The starting design was a nanobody set against an SRPBCC family protein from Planococcaceae, with its long CDR3 reaching between the target's strands and helices.

Target sequence: MVKWKEEMLIEAPIEQVWSLFQDEQIQRIMPKIESHELLEGKNDATGAKHAQVYTEGKQQQRYIVETLSYVDEPGRKYRETAFVMGQMFKVRYAFTLEKESAQRTRFVYEGQNKGMNVTGKMMLLAGSKKAARNTVLNFMNRVKDQAEREN

Starting nanobody: EVQLVESGGGLVQPGGSLTLSCAASGFTISGRVMAWYRQAPGKKRELVAGIASSGITDYMDSVKGRFTISRDNAKNSVYLQMNSLRAEDTAVYYCATDRDASGYVYGFISFLWGQGTLVTVSS

The predicted pose of the binder on its target:
């Protein structure tokens, strides 16, 4: 199992930051997602399922993502998502936003990759934790830059 | 450019044998876990076999004793020896690995695989 948890401050109002994490905005913060189509439930709600196509170069990964939790409160937002990658990894991740002030938001991004079989577990053990962490930080900085640019 | 290129597929009779090859370019397979997947028409892609850099192997139950995964790090290649082939082994076979050291995306693991090679087992 390979886990992460990182946080940063974003100089923007919480509702503006949260707008980036809605289902219709997903491609703005995760541009490698080519499509994100609702299959079941409602957008931006617990229990929603989406067919997601993730594309890098000529390679495509296809999976169903489930929104396990969706919380939208004035001072706190939370969204947890899960999917199976390559029939080898169970992936779960969550975004937490907390209001620090009218113009400042605390952003927490956490998740895990869990191997489903011996091959998947071996891949996680062989992988670089530093490289994995760098992709988390790069993603979070993209969110920060996008939110602050619109502010 | 990183890629995996599978070869060696073809038409074979039940009970026959084939050797599939997978050549990696743009990165080294040393230190990586390599895998073979397959996808039959109308079915989900499934893991067939995996091999660690240590040589530890993993096989799906239905191919144990018939298929052998191997690697040659000097040739940057992975192989699948398929013996005692059956009609249900008909599928497109894909070589796969995690992306290179920079291949995690948004914190979760991402795959690299090739175009695949077709194996047809038919009388």
């Amino acid at each position: 199992m390979v886990k992460w948890k990182e946080e940063m401050l974003i100089e923007a109002p919480i509702e503006q930051v949260w707008s980036l994490f809605q289902d219709e905005q997903i491609q703005r913060i995760m541009p490698k997602i080519e499509s994100h189509e609702l299959l079941e439930g409602k957008n931006d709600a617990t229990g929603a399922k989406h067919a997601q196509v993730y594309t890098e170069g000529k390679q495509q990964q296809r999976y169903i993502v489930e929104t396990l939790s969706y919380v939208d409160e004035p001072g706190r937002k939370y969204r947890e998502t899960a999917f199976v990658m390559g029939q080898m990894f169970k992936v779960r991740y969550a975004f937490t936003l907390e209001k620090e002030s009218a113009q400042r938001t605390r952003f927490v991004y956490e998740g895990q990759n869990k191997g489903m079989n011996v091959t998947g577990k071996m891949m996680l053990l062989a992988g670089s934790k530093k490289a994995a962490r760098n992709t988390v930080l790069n993603f979070m900085n993209r969110v920060k830059d996008q939110a602050e640019r619109e502010n | 450019e990183v890629q995996l290129v599978e070869s060696g597929g073809g038409l074979v009779q039940p009970g026959g044998s084939l050797t599939l090859s997978c050549a990696a370019s743009g990165f080294t397979i040393s230190g990586r876990v390599m895998a073979w997947y397959r996808q039959a028409p109308g079915k989900k892609r499934e893991l067939v076999a995996g091999i660690a850099s240590s040589g530890i192997t993993d096989y799906m139950d239905s191919v144990k004793g018939r298929f052998t995964i191997s690697r040659d790090n000097a040739k940057n290649s992975v192989y699948l020896q398929m013996n005692s082939l059956r009609a249900e082994d008909t599928a497109v076979y894909y070589c796969a690995t995690d992306r290179d050291a920079s291949g995690y995306v948004y914190g979760f693991i991402s795959f690299l695989w090739g175009q695949g090679t077709l194996v047809t087992v038919s009388s």

Residues are numbered sequentially along each chain, not by an antibody scheme. All structures and changes in binding described here came from computation, not experiment.

In CDR3, Y106 lay against target M30, K32 and F139, F108 sat among target F83, M85, V91 and Y93, and F111 covered a patch including target M88, F89 and M123. Outside this loop, binder V33, A52 and I56 met the target helix bearing M122, while binder D58 hydrogen-bonded to T119 near that helix's start. Framework residues Y37 and L47 rested on target M88. Each trial mutated the incumbent, the best nanobody so far.

## Trial 1

S110→D + F111→L ranked better than the starting design and became the incumbent. In CDR3, the serine had only grazed the target, whereas aspartate hydrogen-bonded to target Y54 and Q61. Leucine kept contact with target F89 and M123 but covered less surface than phenylalanine, and binder R99 lost its salt bridge to target E56. The new polar bonds may have outweighed these losses, although neither mutation was tested alone.

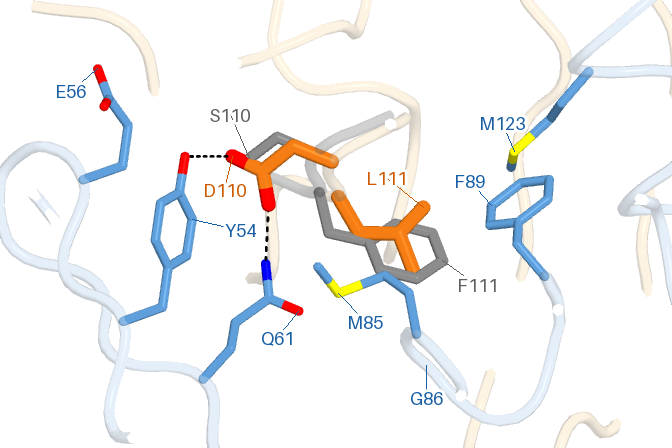
S110→D + F111→L near target Y54, Q61, F89 and M123, with old side chains gray, new ones orange and target residues blue. Dashes in these pictures mark polar contacts in a single prediction; the text follows the consensus of the predictions, so the two can differ.

## Trial 2

Predicted binding was much weaker with A96→F + A101→S + Y106→W, and the incumbent stayed. Tryptophan reached target W4, F83, V91 and Y93 but lacked the tyrosine's hydrogen bond to the backbone of target K32. The pose shifted, possibly to accommodate the larger ring. New contacts from F96 to target M88 and M123, and from the S101 backbone to target S128, did not compensate.

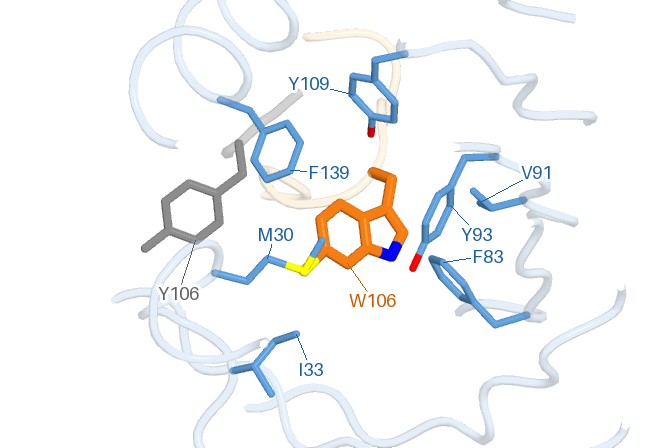
Y106→W among target M30, F83, V91, Y93 and F139.

## Trial 3

D58→I + T97→V + D98→V ranked far worse and was discarded. The variant could not be placed reliably, so its contacts were unknown. Binder T97 and D98 had only brushed target M123, but D58 in CDR2 had bonded to both the side chain and backbone of target T119. Isoleucine cannot make those bonds, which offered one plausible explanation.

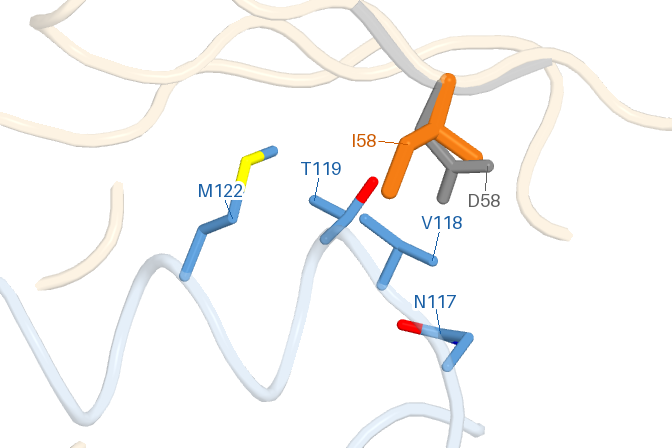
D58→I, overlaid on the incumbent's pose, beside target N117, V118 and T119.

## Trial 4

The variant D98→L + Y104→L + Y106→M was expected to be a weaker binder and was not kept. In a shifted pose, L98 met target M123, and position 104 moved from target V2 and A132 to F89 and L124. Methionine at 106 still touched target F139 but gave up M30 and K32. Aliphatic side chains may have located the loop less well than the two rings.

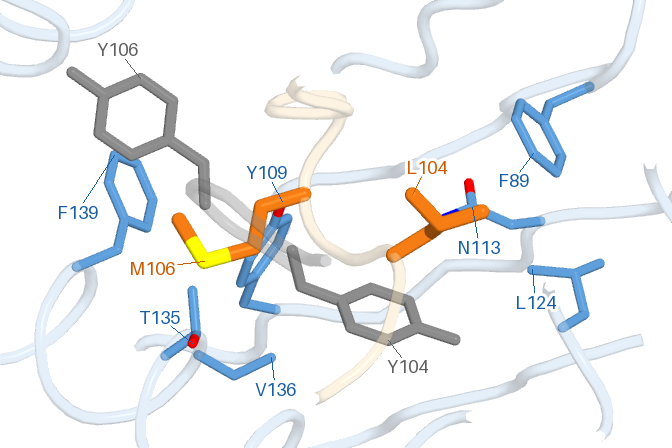
Y104→L + Y106→M with target F89, Y109, L124 and F139.

## Trial 5

D58→N + Y106→L + F108→R ranked far worse, leaving the incumbent in place. No dependable pose emerged. Together, the mutations removed the charge near target T119, removed the hydroxyl suited to bonding with target K32, and replaced a ring in a hydrophobic patch with a cation. Their separate effects could not be distinguished.

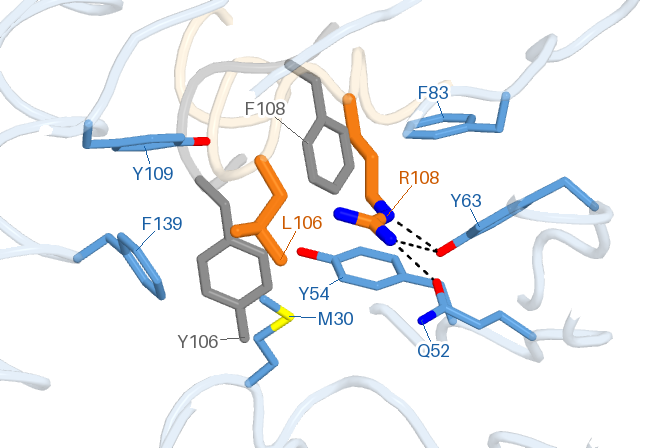
Y106→L + F108→R near target M30, Q52, Y63 and F83.

## Trial 6

With D58→E + F108→H + D110→P, predicted binding was weaker, and nothing was carried forward. Glutamate kept the bonds to target T119 and added one to the V118 backbone. As the pose shifted, histidine left target F83, V91 and Y93 for Y54 and Y63. Proline touched target E56 but could not reproduce the aspartate's bonds to Y54 and Q61, so the cost probably arose in CDR3.

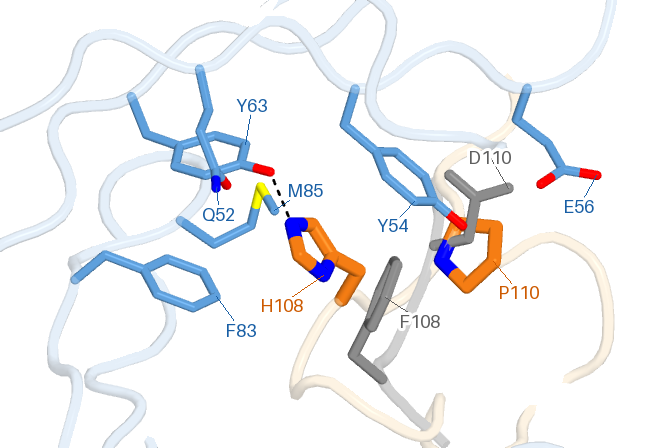
F108→H + D110→P beside target Y54, E56, Y63 and F83.

## Trial 7

Y104→F + F108→R + L111→F was expected to be a stronger binder and replaced the incumbent. F104 retained target V2 and A132 and added N113 and L124. R108 hydrogen-bonded to target Q52 and Y63 while lying along Y54, F83 and M85, a mixed surface suited to arginine's aliphatic stem and polar tip. The restored F111 regained target M88, and framework R45 and L47 formed bonds to target Q59 and Q87, respectively.

The same arginine had appeared in trial 5, suggesting that the earlier setback depended on the mutations accompanying it.

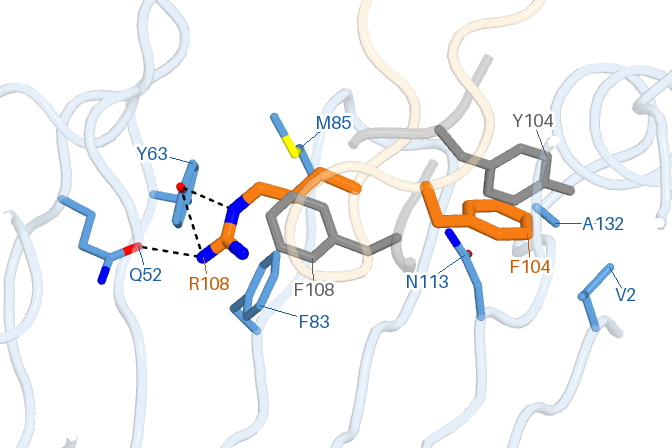
Y104→F + F108→R with target V2, Q52, Y63, F83 and A132.

## Trial 8

V33→M + G107→R ranked far below the new incumbent and was dropped. The complex had no reliable structure. V33 in CDR1 had rested against target M122 and M123, and the G107 backbone had bonded to target Y109 and N113. Arginine may not have fitted where the loop ran so close to the target, though the longer methionine could also have interfered.

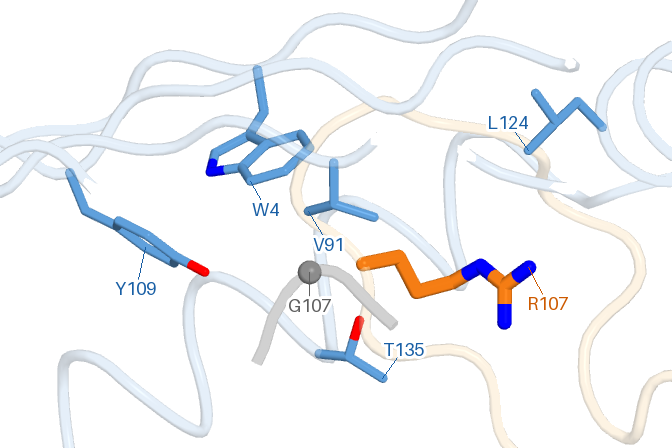
G107→R, overlaid on the incumbent's pose, among target W4, V91, Y109 and T135.

## Trial 9

Predicted binding was far weaker for R108→G + F111→A, so the incumbent stood. Although the variant could not be positioned with confidence, both mutations removed large, well-engaged side chains. Glycine and alanine presumably left empty the space beside target Y63 and F83 and the hydrophobic patch at F89 and M123.

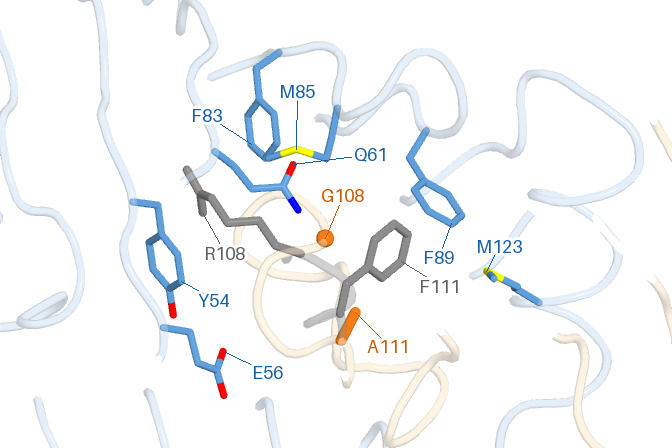
R108→G + F111→A near target Y54, F83, F89 and M123.

## Trial 10

R99→Y + A101→Y + Y106→F ranked much worse and was set aside. Its binding geometry was uncertain. Binder R99 and A101 had been marginal to the interface, whereas Y106 had nestled among target M30, K32, I33, Y54 and F139. Either the missing hydroxyl or the two added rings could have been responsible, and the contacts did not settle which.

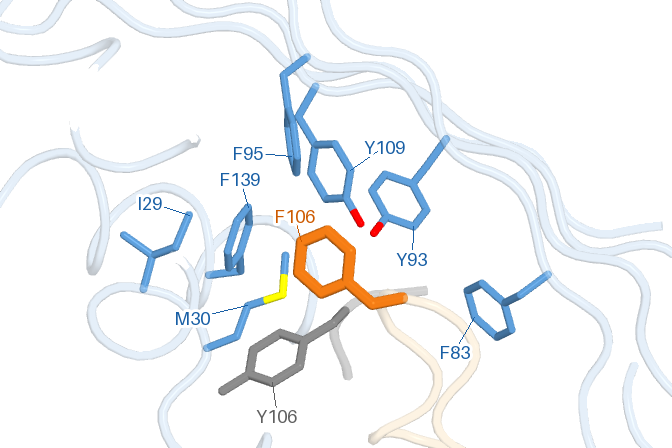
Y106→F among target M30, Y93, Y109 and F139.

## Trial 11

D58→N + F104→N + V105→M was expected to be a much weaker binder and was not adopted. N58 held the side chain of target T119 but lost the backbone bonds to V118 and T119. N104 gave up the phenylalanine's largely hydrophobic seat around target V2 and A132, and M105 made only glancing contact. Two separate attachment points appeared to have loosened together.

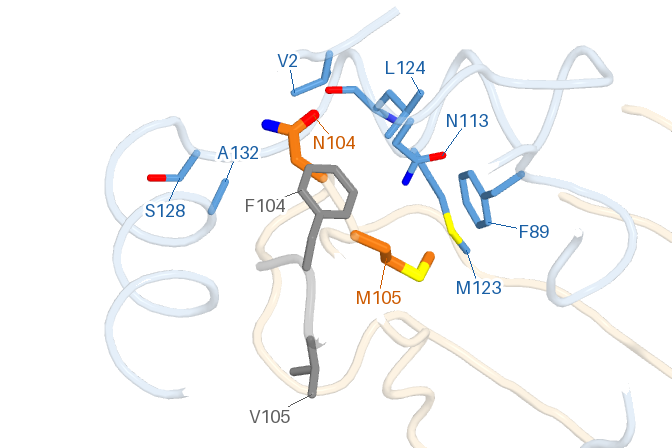
F104→N + V105→M near target V2, N113, L124 and A132.

## Trial 12

The combination A101→G + Y106→F + R108→N ranked far worse, and the incumbent was retained. F106 moved from target K32, I33 and Y54 toward W4, F83 and Y93. The short N108 touched target T135 instead of bonding to Q52 and Y63. A new backbone bond between G101 and target S128 apparently could not offset this rearrangement of CDR3.

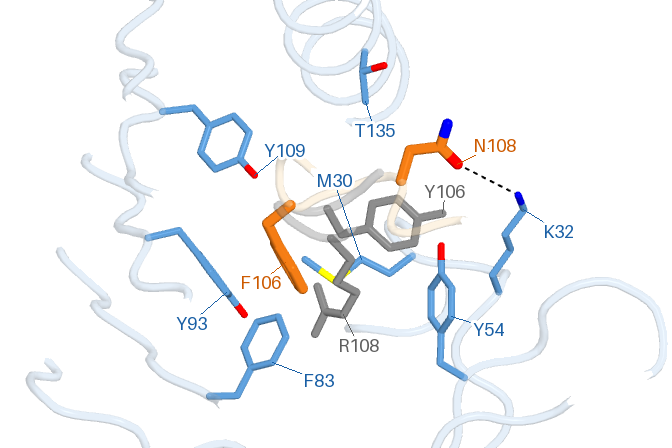
Y106→F + R108→N with target K32, Y54, F83, Y93 and T135.

## Trial 13

After D58→E + R108→H + F111→L, predicted binding was much weaker, and the variant was dropped. Glutamate preserved the bonds to target V118 and T119, but histidine found no stable partner and leucine only skimmed the target. Binder D110 also lost a salt bridge to target K32. Because leucine at 111 had been tolerated in trial 1, losing the arginine was the likelier cause.

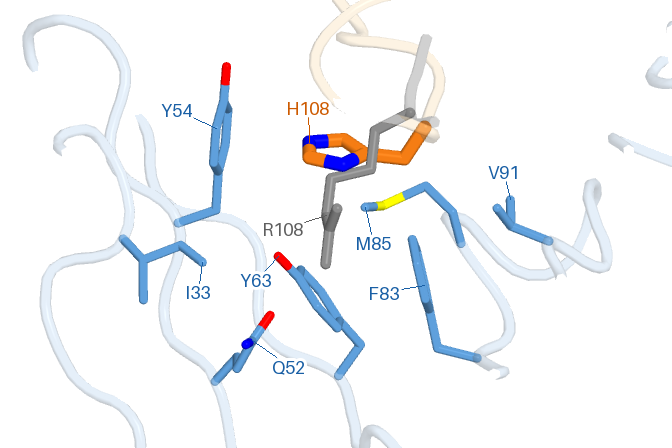
R108→H beside target Q52, Y54, Y63 and F83.

## Trial 14

S54→G + D58→E + R99→K ranked better, and all three mutations passed into the incumbent. Neither G54 in CDR2 nor K99 in CDR3 made lasting contact. E58 kept the aspartate's hydrogen bonds and also reached target N117. A carboxylate suits the exposed backbone amides at the start of a helix, and the longer side chain may have fitted there more easily. Its contribution was not isolated, however, and it had not rescued trials 6 or 13.

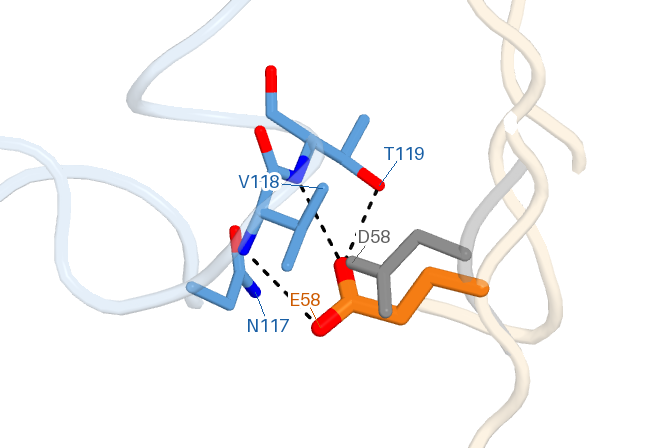
D58→E beside target N117, V118 and T119.

## Trial 15

G31→R + I56→L left predicted binding about the same, so the incumbent remained. In CDR1, arginine found no consistent partner where glycine had grazed target A126. In CDR2, leucine sat more fully against target V118, but CDR3 lost contacts with target Y54 and M123. These small changes may have cancelled out.

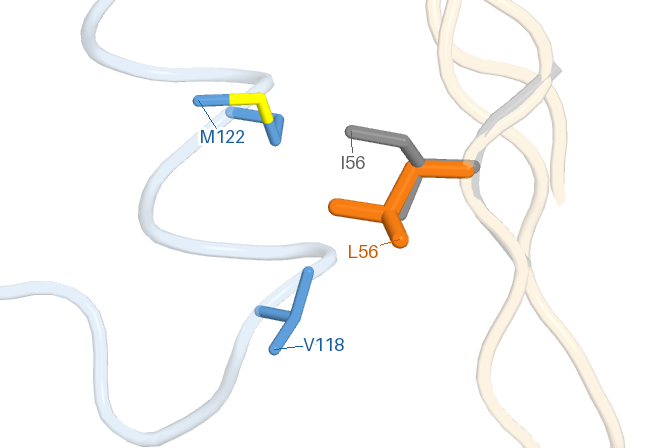
I56→L near target V118 and M122.

## Trial 16

D98→W + A101→W + V105→F was expected to be a far weaker binder and was discarded. W98 kept contact with target M123 and W101 reached A126 and G127, but F105 lost the valine's contact with target Y54. Neighbouring binder F104 also lost its hold on target A132 and T135, suggesting that the added bulk displaced part of the loop.

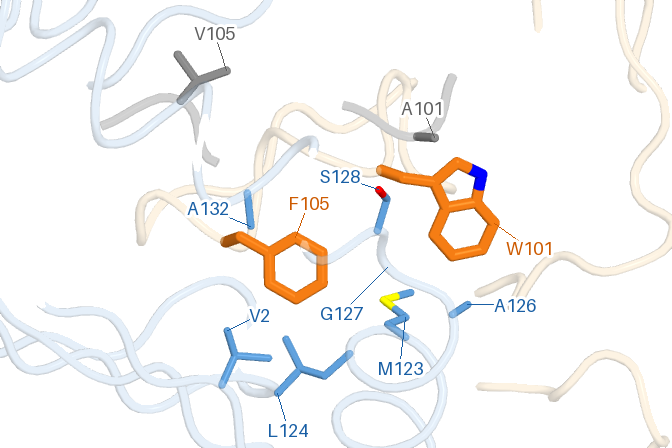
A101→W + V105→F with target L124, A126, G127 and A132.

## Trial 17

E58→D + F104→Y + D110→P ranked far worse and was not carried forward. Proline forfeited the aspartate's salt bridge to target K32 and hydrogen bond to Y54. D58 no longer reached target N117, and Y104 lost target W4 and N113. Removing the negative charge near target E56, which now paired with binder K99, was not enough. As in trial 6, proline may have cost both polar contacts and backbone freedom.

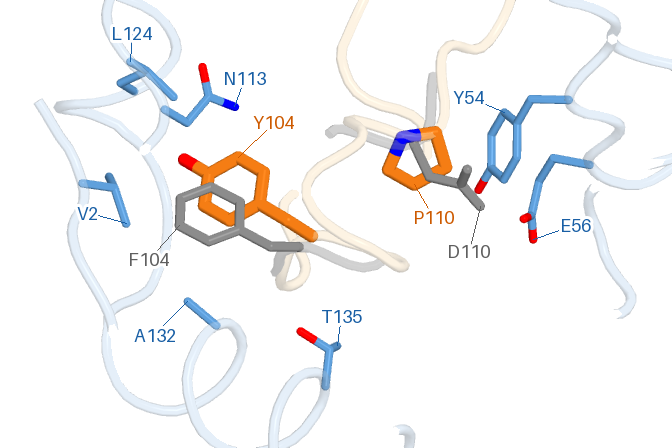
F104→Y + D110→P near target V2, Y54, E56 and N113.

## Trial 18

Predicted binding was much weaker with V105→L + G107→Q + I109→L, and the incumbent was unchanged. Glutamine touched target M30 and F83, but the glycine's backbone bond to target N113 disappeared. L105 exchanged target Y54 for T135, and L109 exchanged target M123 and L124 for M85. Together with trial 8, this suggested that a side chain at 107 disturbed the loop's seating.

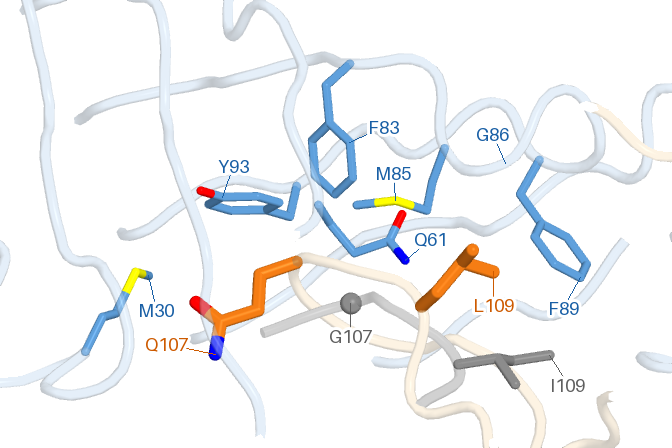
G107→Q + I109→L among target M30, F83, M85 and F89.

## The final design and what the target favored

The best design was the incumbent from trial 14: EVQLVESGGGLVQPGGSLTLSCAASGFTISGRVMAWYRQAPGKKRELVAGIASGGITEYMDSVKGRFTISRDNAKNSVYLQMNSLRAEDTAVYYCATDKDASGFVYGRIDFLWGQGTLVTVSS

It differed from the start by S54→G + D58→E + R99→K + Y104→F + F108→R + S110→D. It ranked far better than the starting nanobody, and its interface was predicted with confidence.

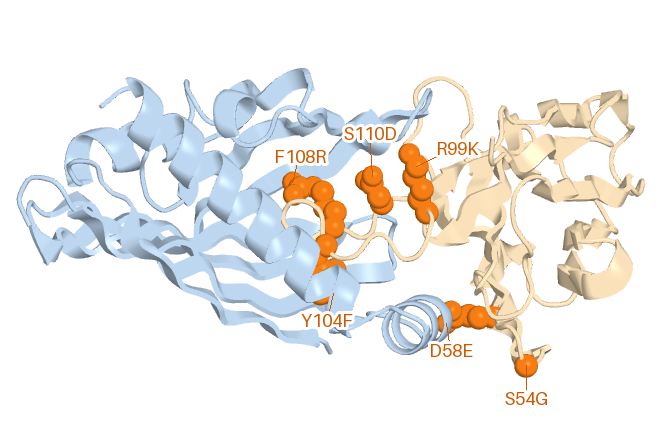
The whole final complex, with the target pale blue, the binder pale orange and side chains that differ from the start as orange spheres.

Because mutations always came in groups, the preferences of single positions remained inferences. The predictions favored a CDR3 that combined hydrophobic packing with well-placed polar groups. That meant phenylalanine at 104 against target V2, W4, L124 and A132, tyrosine at 106 with its bond to the backbone of target K32, and glycine at 107 close to target N113. Position 108 did best with arginine, long enough to lie along target F83 and M85 and bond to Q52 and Y63. Aspartate at 110 engaged target K32 and Y54, while hydrophobic residues at 109 and 111 covered target F89 and M123.

Outside CDR3, the predictions favored an acidic residue at 58 facing target V118 and T119, supported by binder V33 and A52 on the same helix and by framework contacts around target Q59 and M88. They disfavored combinations that removed the charge at 58, replaced Y106 or G107, shortened R108, put proline at 110, or added large aromatic side chains at lightly engaged CDR3 positions.